# Side-chain substitutions in a minibinder against a bacterial IrrE N-terminal-like domain-containing protein

The target was a bacterial IrrE N-terminal-like domain-containing protein.

Target sequence: MNELKTKDALSSNQQIDEQKINEIVRKLERINLKFDNRIKGYGFSDPEEREIILNLKRHKGDINELLNTFWHEALHIIGYDEDETIKIASQIEKIPYARELAMKMIIKALIKKLSPGSEVYKLKNSNS

Starting binder sequence: MTREEFEERYGSELNEDEYNYLEQMEEYGASDRLIRRVMRGLFEEDDDVLEDFLRTLLEQLRELEEQREQ

Here is the predicted structure of the unmutated complex.
Amino acid sequence: MNELKTKDALSSNQQIDEQKINEIVRKLERINLKFDNRIKGYGFSDPEEREIILNLKRHKGDINELLNTFWHEALHIIGYDEDETIKIASQIEKIPYARELAMKMIIKALIKKLSPGSEVYKLKNSNS
Amino acid sequence: MTREEFEERYGSELNEDEYNYLEQMEEYGASDRLIRRVMRGLFEEDDDVLEDFLRTLLEQLRELEEQREQ
């Protein structure tokens, strides 16, 4: 199993710079970032569908917690295990460059969610 | 789009905070229809939560960008 060598190289001995963050963000291209206030946790990820679902209501307006949730789920999509994900997410979420990139991705997804095409889906879902 | 252009297009006077928010939404691809909906406050409970987060994220992103530029 060759995966152990790659795992160790990232997890404990390297500072995360902008080049590494760009590599991670590139691997997140074409993810399906969605919002559903009814999921049980703060977030959910499905690596096969490349889907991240965020429960914004559960975050109660806390942007720092939201960014931690986003990076946690994003690292799972890329294939990091839980221990690596927790460690790397705690480092990445503090880096201003990474925070800006995550905010931009979430903003774009929110605008798409709130857009008129979503009104058709919203009316169907609201069914009141 | 400038503040004057926004006010003319959407038929409403905007203070600086409202203009900054709507201009940022336009930069990130918000349509005319979404902008009008935000200005009218026509969101139901769950979407209102999402719009509140959108507003806060855009404010914090603006602050980060200003810090980089001095």
């Amino acid at each position: 199993m060759n995966e152990l060598k790659t795992k160790d190289a990232l997890s404990s001995n390297q500072q995360i710079d902008e080049q590494k963050i760009n590599e991670i963000v590139r691997k997140l291209e074409r993810i399906n970032l969605k919002f559903d206030n009814r999921i049980k946790g703060y977030g959910f990820s499905d690596p096969e569908e490349r889907e991240i679902i965020l429960n914004l209501k559960r975050h109660k307006g806390d942007i720092n917690e939201l960014l931690n949730t986003f990076w946690h789920e994003a690292l799972h999509i890329i294939g990091y295990d839980e221990d690596e994900t927790i460690k790397i997410a705690s480092q990445i979420e503090k880096i201003p460059y990474a925070r800006e990139l995550a905010m931009k991705m979430i903003i774009k997804a929110l605008i798409k969610k709130l857009s008129p095409g979503s009104e058709v889906y919203k009316l169907k879902n609201s069914n009141s | 789009m400038t503040r004057e252009e926004f006010e003319e297009r959407y038929g409403s006077e905007l203070n600086e905070d409202e203009y900054n928010y709507l201009e940022q939404m336009e930069e990130y691809g918000a349509s005319d229809r979404l902008i009008r909906r935000v200005m009218r406050g026509l969101f139901e409970e769950d979407d209102d939560v999402l719009e509140d987060f959108l507003r806060t994220l855009l404010e914090q992103l603006r602050e980060l960008e200003e810090q980089r530029e001095q």

No binding was measured, and every structure and outcome described here was predicted by computation.

## Step 1

Computed against the starting design, Ala30Phe with Thr56Met was strongly negative for binding. Ala30, in a loop, had grazed target Ile111, while Thr56 on helix 4 had rested against target Ile63. Both replacements were larger and may have crowded the interface, but the variant had no reliable pose in which to check this.

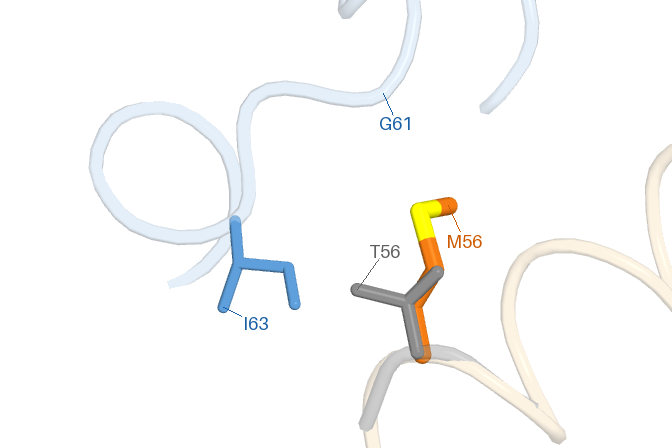
Thr56Met beside target Gly61 and Ile63, with the old side chain gray, the new one orange and target residues blue, as in all close-ups. Each close-up shows one of several predicted models, with close polar atoms joined by dashes; the discussion ignores those that don't recur across predictions.

## Step 2

As a result of Phe43Asp and Leu54Val, much predicted affinity was lost. Leu54 had nestled against target Ile107, Leu110 and Ile111, whereas Phe43 had only brushed target Leu114. The variant could not be placed with confidence. Valine may have been too short for this hydrophobic patch, although the new charge at position 43 could also have been responsible.

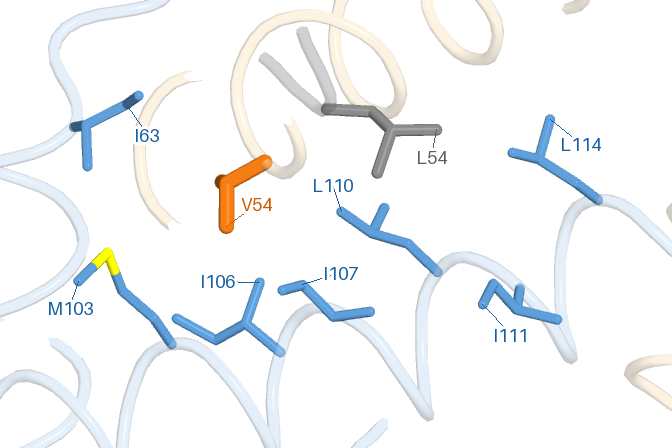
Leu54Val among target residues including Ile107, Leu110 and Ile111.

## Step 3

The mutant carrying Asp46Ser and Phe53Asp was predicted to be strongly affinity-reducing. Asp46 had made only marginal contact with target Asn37, but the Phe53 ring had sat among target Leu56, His59, Gly61, Ile63 and Leu66. No dependable pose emerged, plausibly because burying a carboxylate in that largely nonpolar site would be costly.

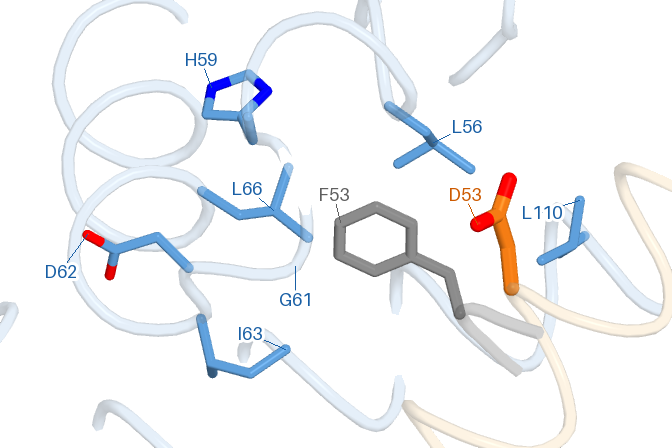
Phe53Asp with target Leu56, His59, Gly61, Ile63 and Leu66.

## Step 4

Relative to the starting design, the computed effect of Asp46Gly with Asp47Leu was strongly negative for binding. The aspartates had skimmed target Asn37 and leaned on target Leu114, respectively. Glycine may have destabilized the beginning of helix 4, but the variant's placement was too uncertain to reveal new contacts.

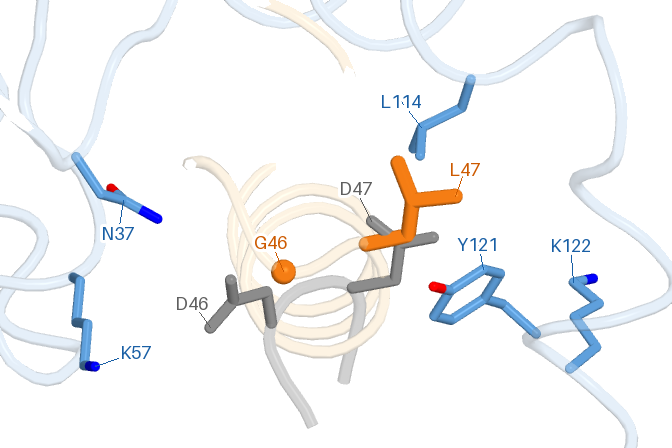
Asp47Leu and Asp46Gly near target Asn37, Lys57 and Leu114.

## Step 5

With Tyr28Phe and Leu50Glu, predicted affinity fell sharply. Phe28, on helix 2, retained the contacts with target Lys104, Ile107 and Lys108 and added Ile111. Glu50 stayed against target Leu56, Leu110 and Lys113, forming a salt bridge with the lysine, but both it and binder Asp47 lost target Leu114. The bridge probably did not repay the cost of placing a charge among leucines.

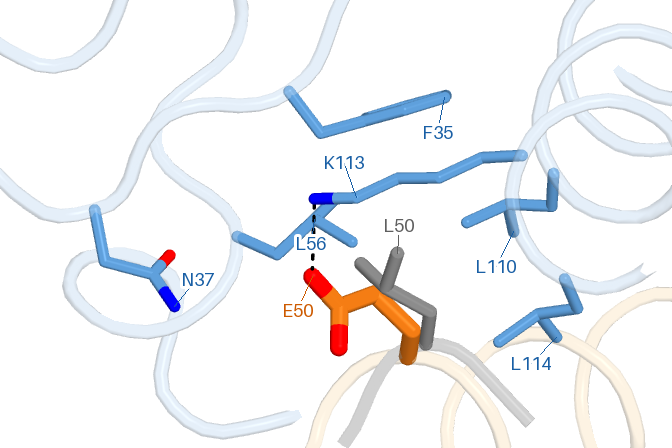
Leu50Glu amid target Leu56, Leu110, Lys113 and Leu114.

## Step 6

Prediction classed the Arg33Lys and Leu58Ala mutant as strongly affinity-reducing. Arg33, on helix 3, had only just reached target Glu119, while Leu58 had lain against target Ile107. Alanine may have left that isoleucine less covered, though no trustworthy complex was obtained to confirm it.

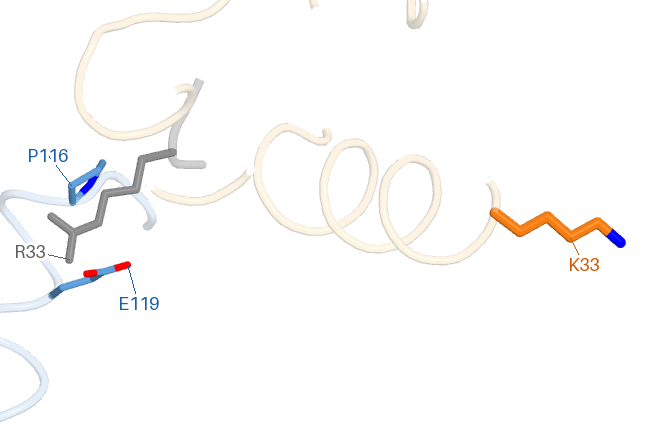
Arg33Lys near target Pro116 and Glu119, with the variant laid onto the earlier design's pose.

## Step 7

Computed against the starting design, Phe53Tyr with Glu65Lys was essentially flat for binding. Tyr53 gave up target His59 but hydrogen-bonded to the backbone of target Leu56, Lys60 and Gly61. Position 65 exchanged one like-charge neighbour, target Glu100, for another, target Lys104.

The pose shifted, bringing binder Glu51 onto target Leu114 while separating binder Tyr28 and Leu50 from target Lys104 and Leu56, respectively. Gains and losses may have cancelled, and the starting design remained the best so far.

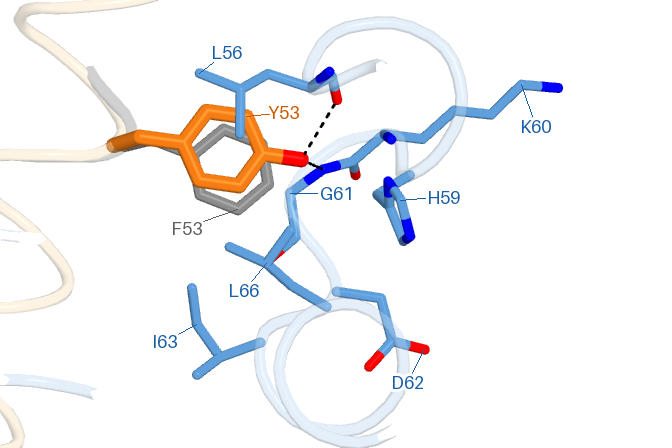
Phe53Tyr with target Leu56, His59, Lys60, Gly61 and Ile63.

## Step 8

As a result of Tyr28Phe and Leu64Met, predicted affinity was gained. Phe28, lacking the tyrosine hydroxyl, again reached target Ile111. Leu64 had touched only target Met103, whereas the longer, flexible methionine also met target Pro96 and Glu100. Elsewhere, binder Arg37 gained a hydrogen bond to the backbone of target Leu114, and binder Phe53 met target Asp62.

Broader packing may explain the gain, although neither substitution was tested alone. Both were carried forward.

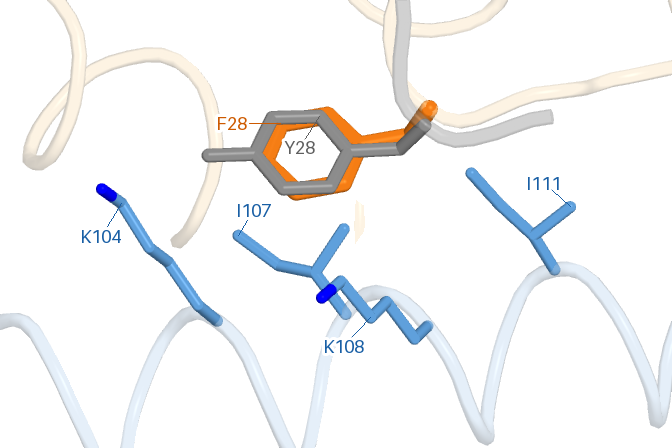
Tyr28Phe against target Lys104, Ile107, Lys108 and Ile111.

## Step 9

The mutant combining Arg37Ile and Arg68Leu was modelled as strongly affinity-reducing. Arg37 had hydrogen-bonded to the backbone of target Leu114, and Arg68 had formed a salt bridge with target Glu100. Aliphatic side chains can supply neither interaction, which may be why no convincing pose was found.

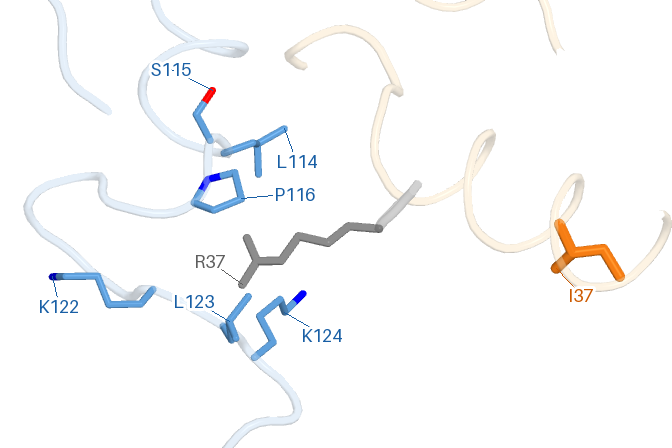
Arg37Ile near target Leu114, Ser115 and Pro116, with the variant laid onto the earlier design's pose.

## Step 10

Compared with the best design so far, Glu44Phe with Leu58Ala was computed to be strongly negative for binding. Glu44, in a loop, had no persistent target contact, while Leu58 had covered target Ile107. As in step 6, the binder could not be positioned reliably. The recurrence cast suspicion on Leu58Ala without isolating it.

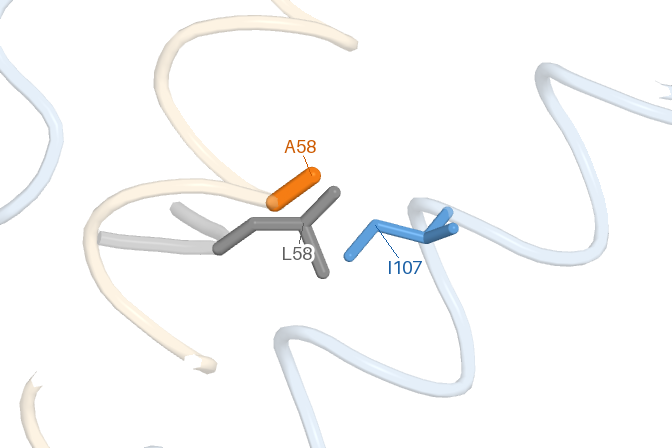
Leu58Ala beside target Ile107.

## Step 11

Following Leu34Ala and Leu58Trp, much predicted affinity was lost. Leu34 on helix 3 had engaged target Ile111, Leu114 and Ser115, but alanine made no lasting contact. Trp58 remained on target Ile107.

The binder moved, its Phe28 leaving target Lys104, Ile107 and Lys108. Binder Glu13 gained a backbone hydrogen bond with target Arg38 and contact with Lys40, while binder Glu18 formed a salt bridge with that arginine. Either the missing leucine or the bulky indole could have caused the displacement.

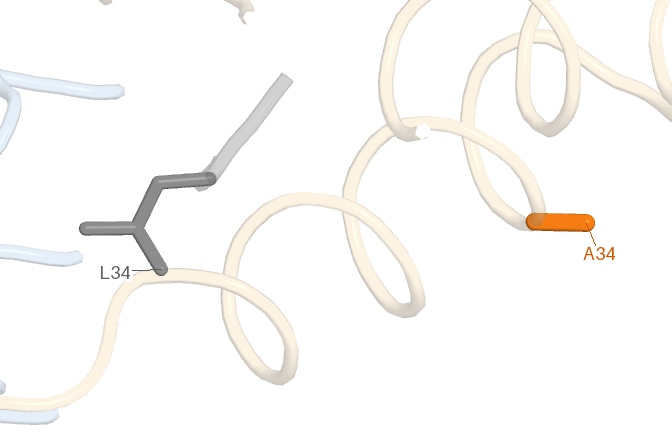
Leu34Ala, with the old binder laid onto the new pose and no target residue close enough to be drawn.

## Step 12

The Leu50Glu and Thr56Ala mutant was predicted to be affinity-reducing. Glu50 again formed a salt bridge with target Lys113 but lost the leucine's contact with target Phe35, and Ala56 scarcely reached target Ile63. Helix 3 lost contacts with target Pro116 and Ile111, along with its hydrogen bond to target Leu114. New interactions, including a hydrogen bond from binder Gln60 to target Arg99, apparently did not compensate.

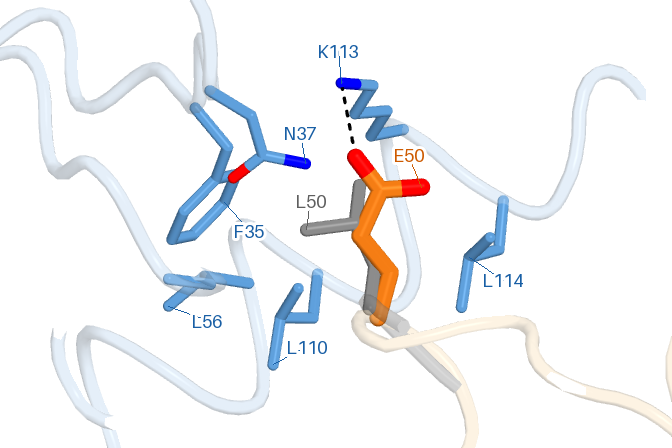
Leu50Glu with target Phe35, Leu56, Leu110, Lys113 and Leu114.

## Step 13

Computed against the best design so far, Arg33Phe with Glu44Asn was positive for binding. Phe33 lay against target Pro116, as the arginine had, and position 44 still made no sustained contact. Aromatic rings often pair well with proline, but the unchanged contacts did not explain the gain. Both substitutions were kept.

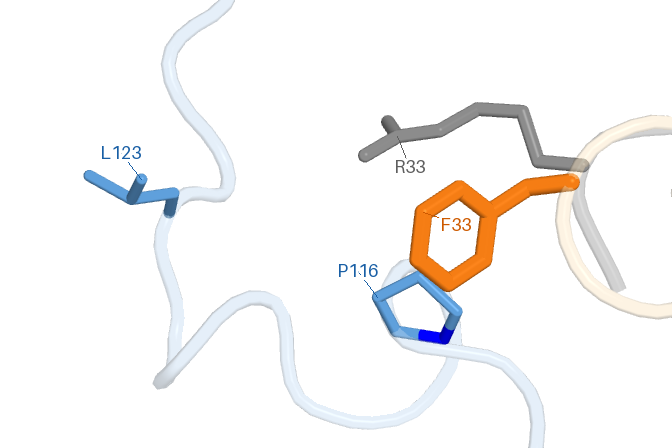
Arg33Phe near target Pro116 and Leu123.

## Step 14

As a result of Leu57Ile and Leu58Phe, predicted affinity dropped steeply. Ile57 kept the contacts with target Ile63, Met103 and Ile107, and Phe58 stayed on Ile107, but binder Phe28 lost target Ile111. So small a change hardly accounted for the outcome. A β-branched residue in the helix, or a rigid ring beside it, may have fitted less well than leucine.

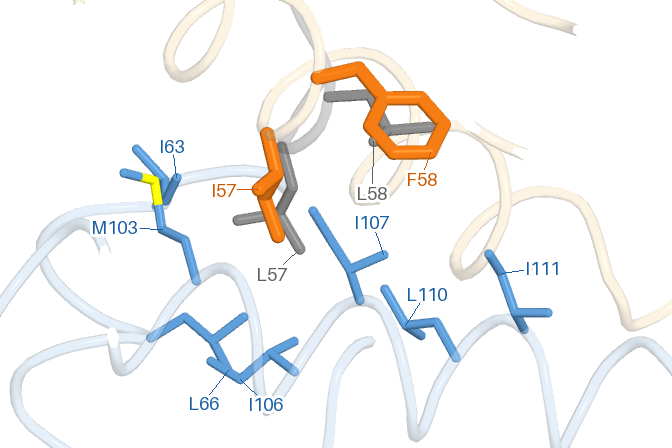
Leu57Ile and Leu58Phe facing target Ile63, Met103, Ile107 and Ile111.

## Step 15

The mutant bearing Leu57Phe and Met64Phe was classed by prediction as strongly affinity-reducing. Phe57 added target Leu66 and Ile106 to the leucine's partners. However, Phe64 lost target Met103, keeping only Glu100, and binder Phe53 lost target His59. The larger rings may have disturbed the seating of helix 4.

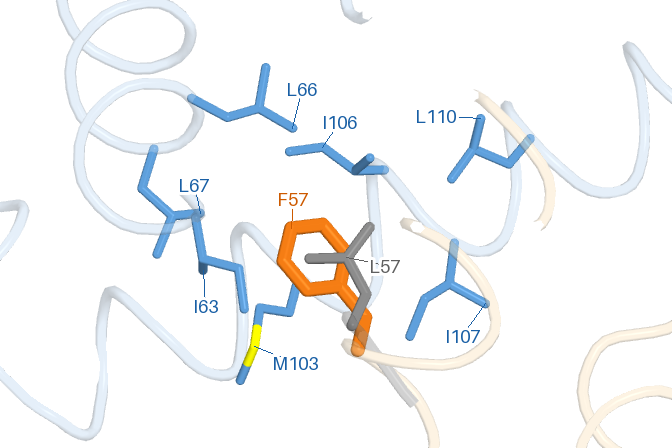
Leu57Phe among target Ile63, Leu66, Met103, Ile106 and Ile107.

## Step 16

Against the best design so far, the computed outcome of Val49Ala with Thr56Met was strongly negative for binding. Ala49 retained target Lys57 but no longer reached target Leu56. Met56 touched target Gly61 as well as Ile63, and binder Leu57 gained target Ile106. Lost hydrophobic cover at position 49 was one possible cause, and the methionine, shared with step 1, was another.

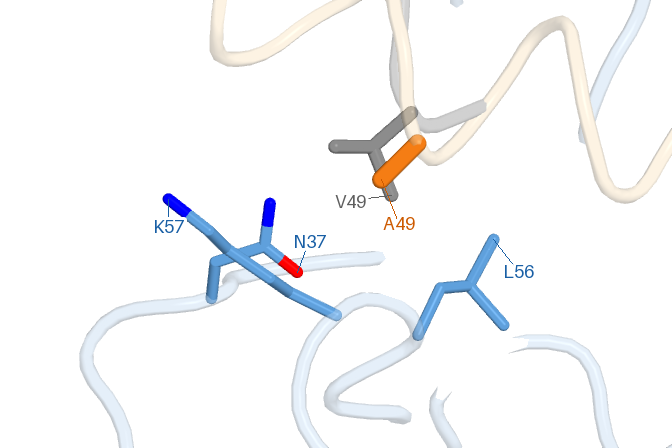
Val49Ala near target Asn37, Leu56 and Lys57.

## Step 17

With Phe33Ala and Glu59Lys, predicted affinity toward the target was gained. Ala33 only grazed target Pro116, on which the ring had rested, and position 59 had no stable target contact before or after. The contacts offered no explanation, although they suggested that the ring was dispensable. Alanine's helix propensity or the altered surface charge may have helped. Both substitutions were carried forward.

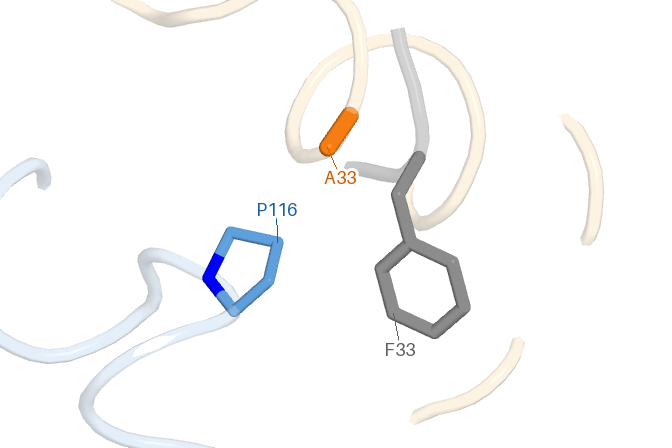
Phe33Ala beside target Pro116.

## Step 18

The Arg37Lys and Asp46Trp mutant was predicted to be strongly affinity-reducing. Arg37 had hydrogen-bonded to the backbone of target Leu114 and formed a salt bridge with target Glu119. Lysine held neither, suggesting that charge alone could not replace the guanidinium group. Asp46 had made a backbone hydrogen bond to target Asn37 and a salt bridge with target Arg38, whereas Trp46 simply leaned on target Lys113. Added packing by binder Leu57 and Met64 apparently fell short of offsetting these polar losses.

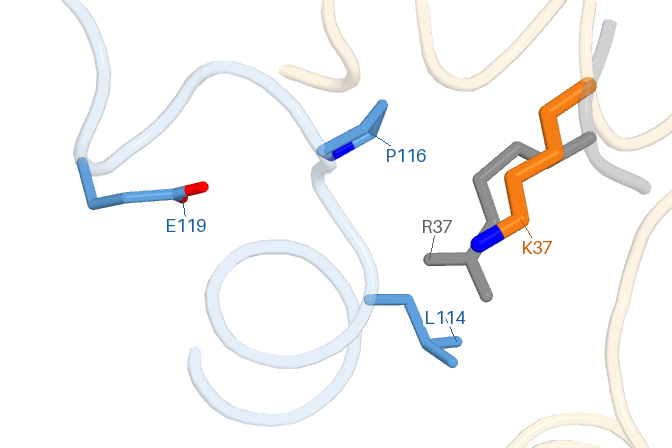
Arg37Lys with target Leu114, Pro116 and Glu119.

## Step 19

Computed against the best design so far, Asp48Ser with Phe53Tyr was about flat for binding. Neither residue at position 48 engaged the target consistently. Tyr53 again traded target His59 for hydrogen bonds to the backbone of target Leu56, Lys60 and Gly61. Binder Leu57 gained target Ile106, while binder Asp46 and Gln60 lost their links to target Asn37 and Met103, respectively. The new bonds may only have repaid the desolvation of the hydroxyl, and the pair was not kept.

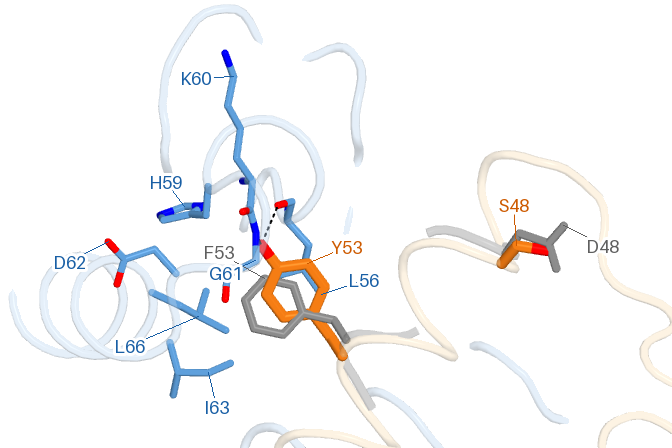
Phe53Tyr and Asp48Ser, shown with target Leu56, His59, Lys60 and Gly61.

## The final design and the target's preferences

The best design overall came from step 17 and was predicted to bind far better than the start. It carried Tyr28Phe, Arg33Ala, Glu44Asn, Glu59Lys and Leu64Met, and its interface was modelled with confidence.

Final binder sequence: MTREEFEERYGSELNEDEYNYLEQMEEFGASDALIRRVMRGLFNEDDDVLEDFLRTLLKQLREMEEQREQ

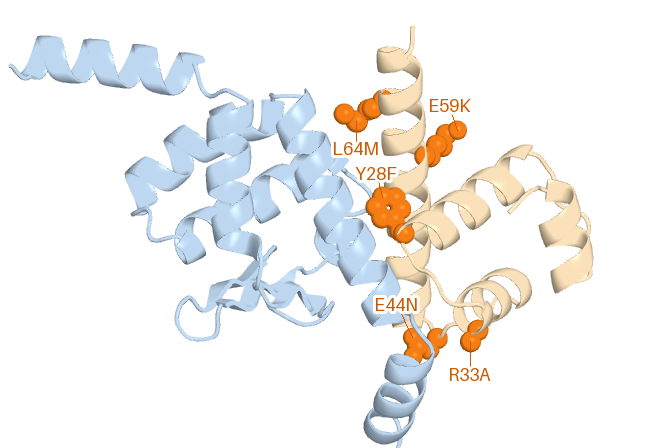
The whole final complex, with the target pale blue, the binder pale orange and the side chains that differ from the start as orange spheres.

The predictions favored a hydrophobic face on binder helix 4, with leucines at 50, 54, 57 and 58 and an aromatic ring at 53, covering target Leu56, Ile63, Leu66, Met103, Ile107, Leu110, Ile111 and Leu114. Tyrosine at 53 offered no evident advantage over phenylalanine. Binder Phe28, Leu34, Val49, Thr56 and a flexible Met64 extended this surface. Around it, the favored polar partners were binder Arg37 for target Glu119 and the Leu114 backbone, binder Asp46 for target Asn37 and Arg38, and binder Arg68 for target Glu100. Binder positions 33, 44 and 59 accepted change.

Because substitutions came in pairs, individual effects remained inferences. With that limit, the predictions favored keeping carboxylates out of binder positions 50 and 53, avoiding shorter side chains at 34, 49, 54 and 58, and avoiding extra bulk or altered branching at 56 to 58. They also favored preserving the charged side chains at 37, 46 and 68 that paired with the target.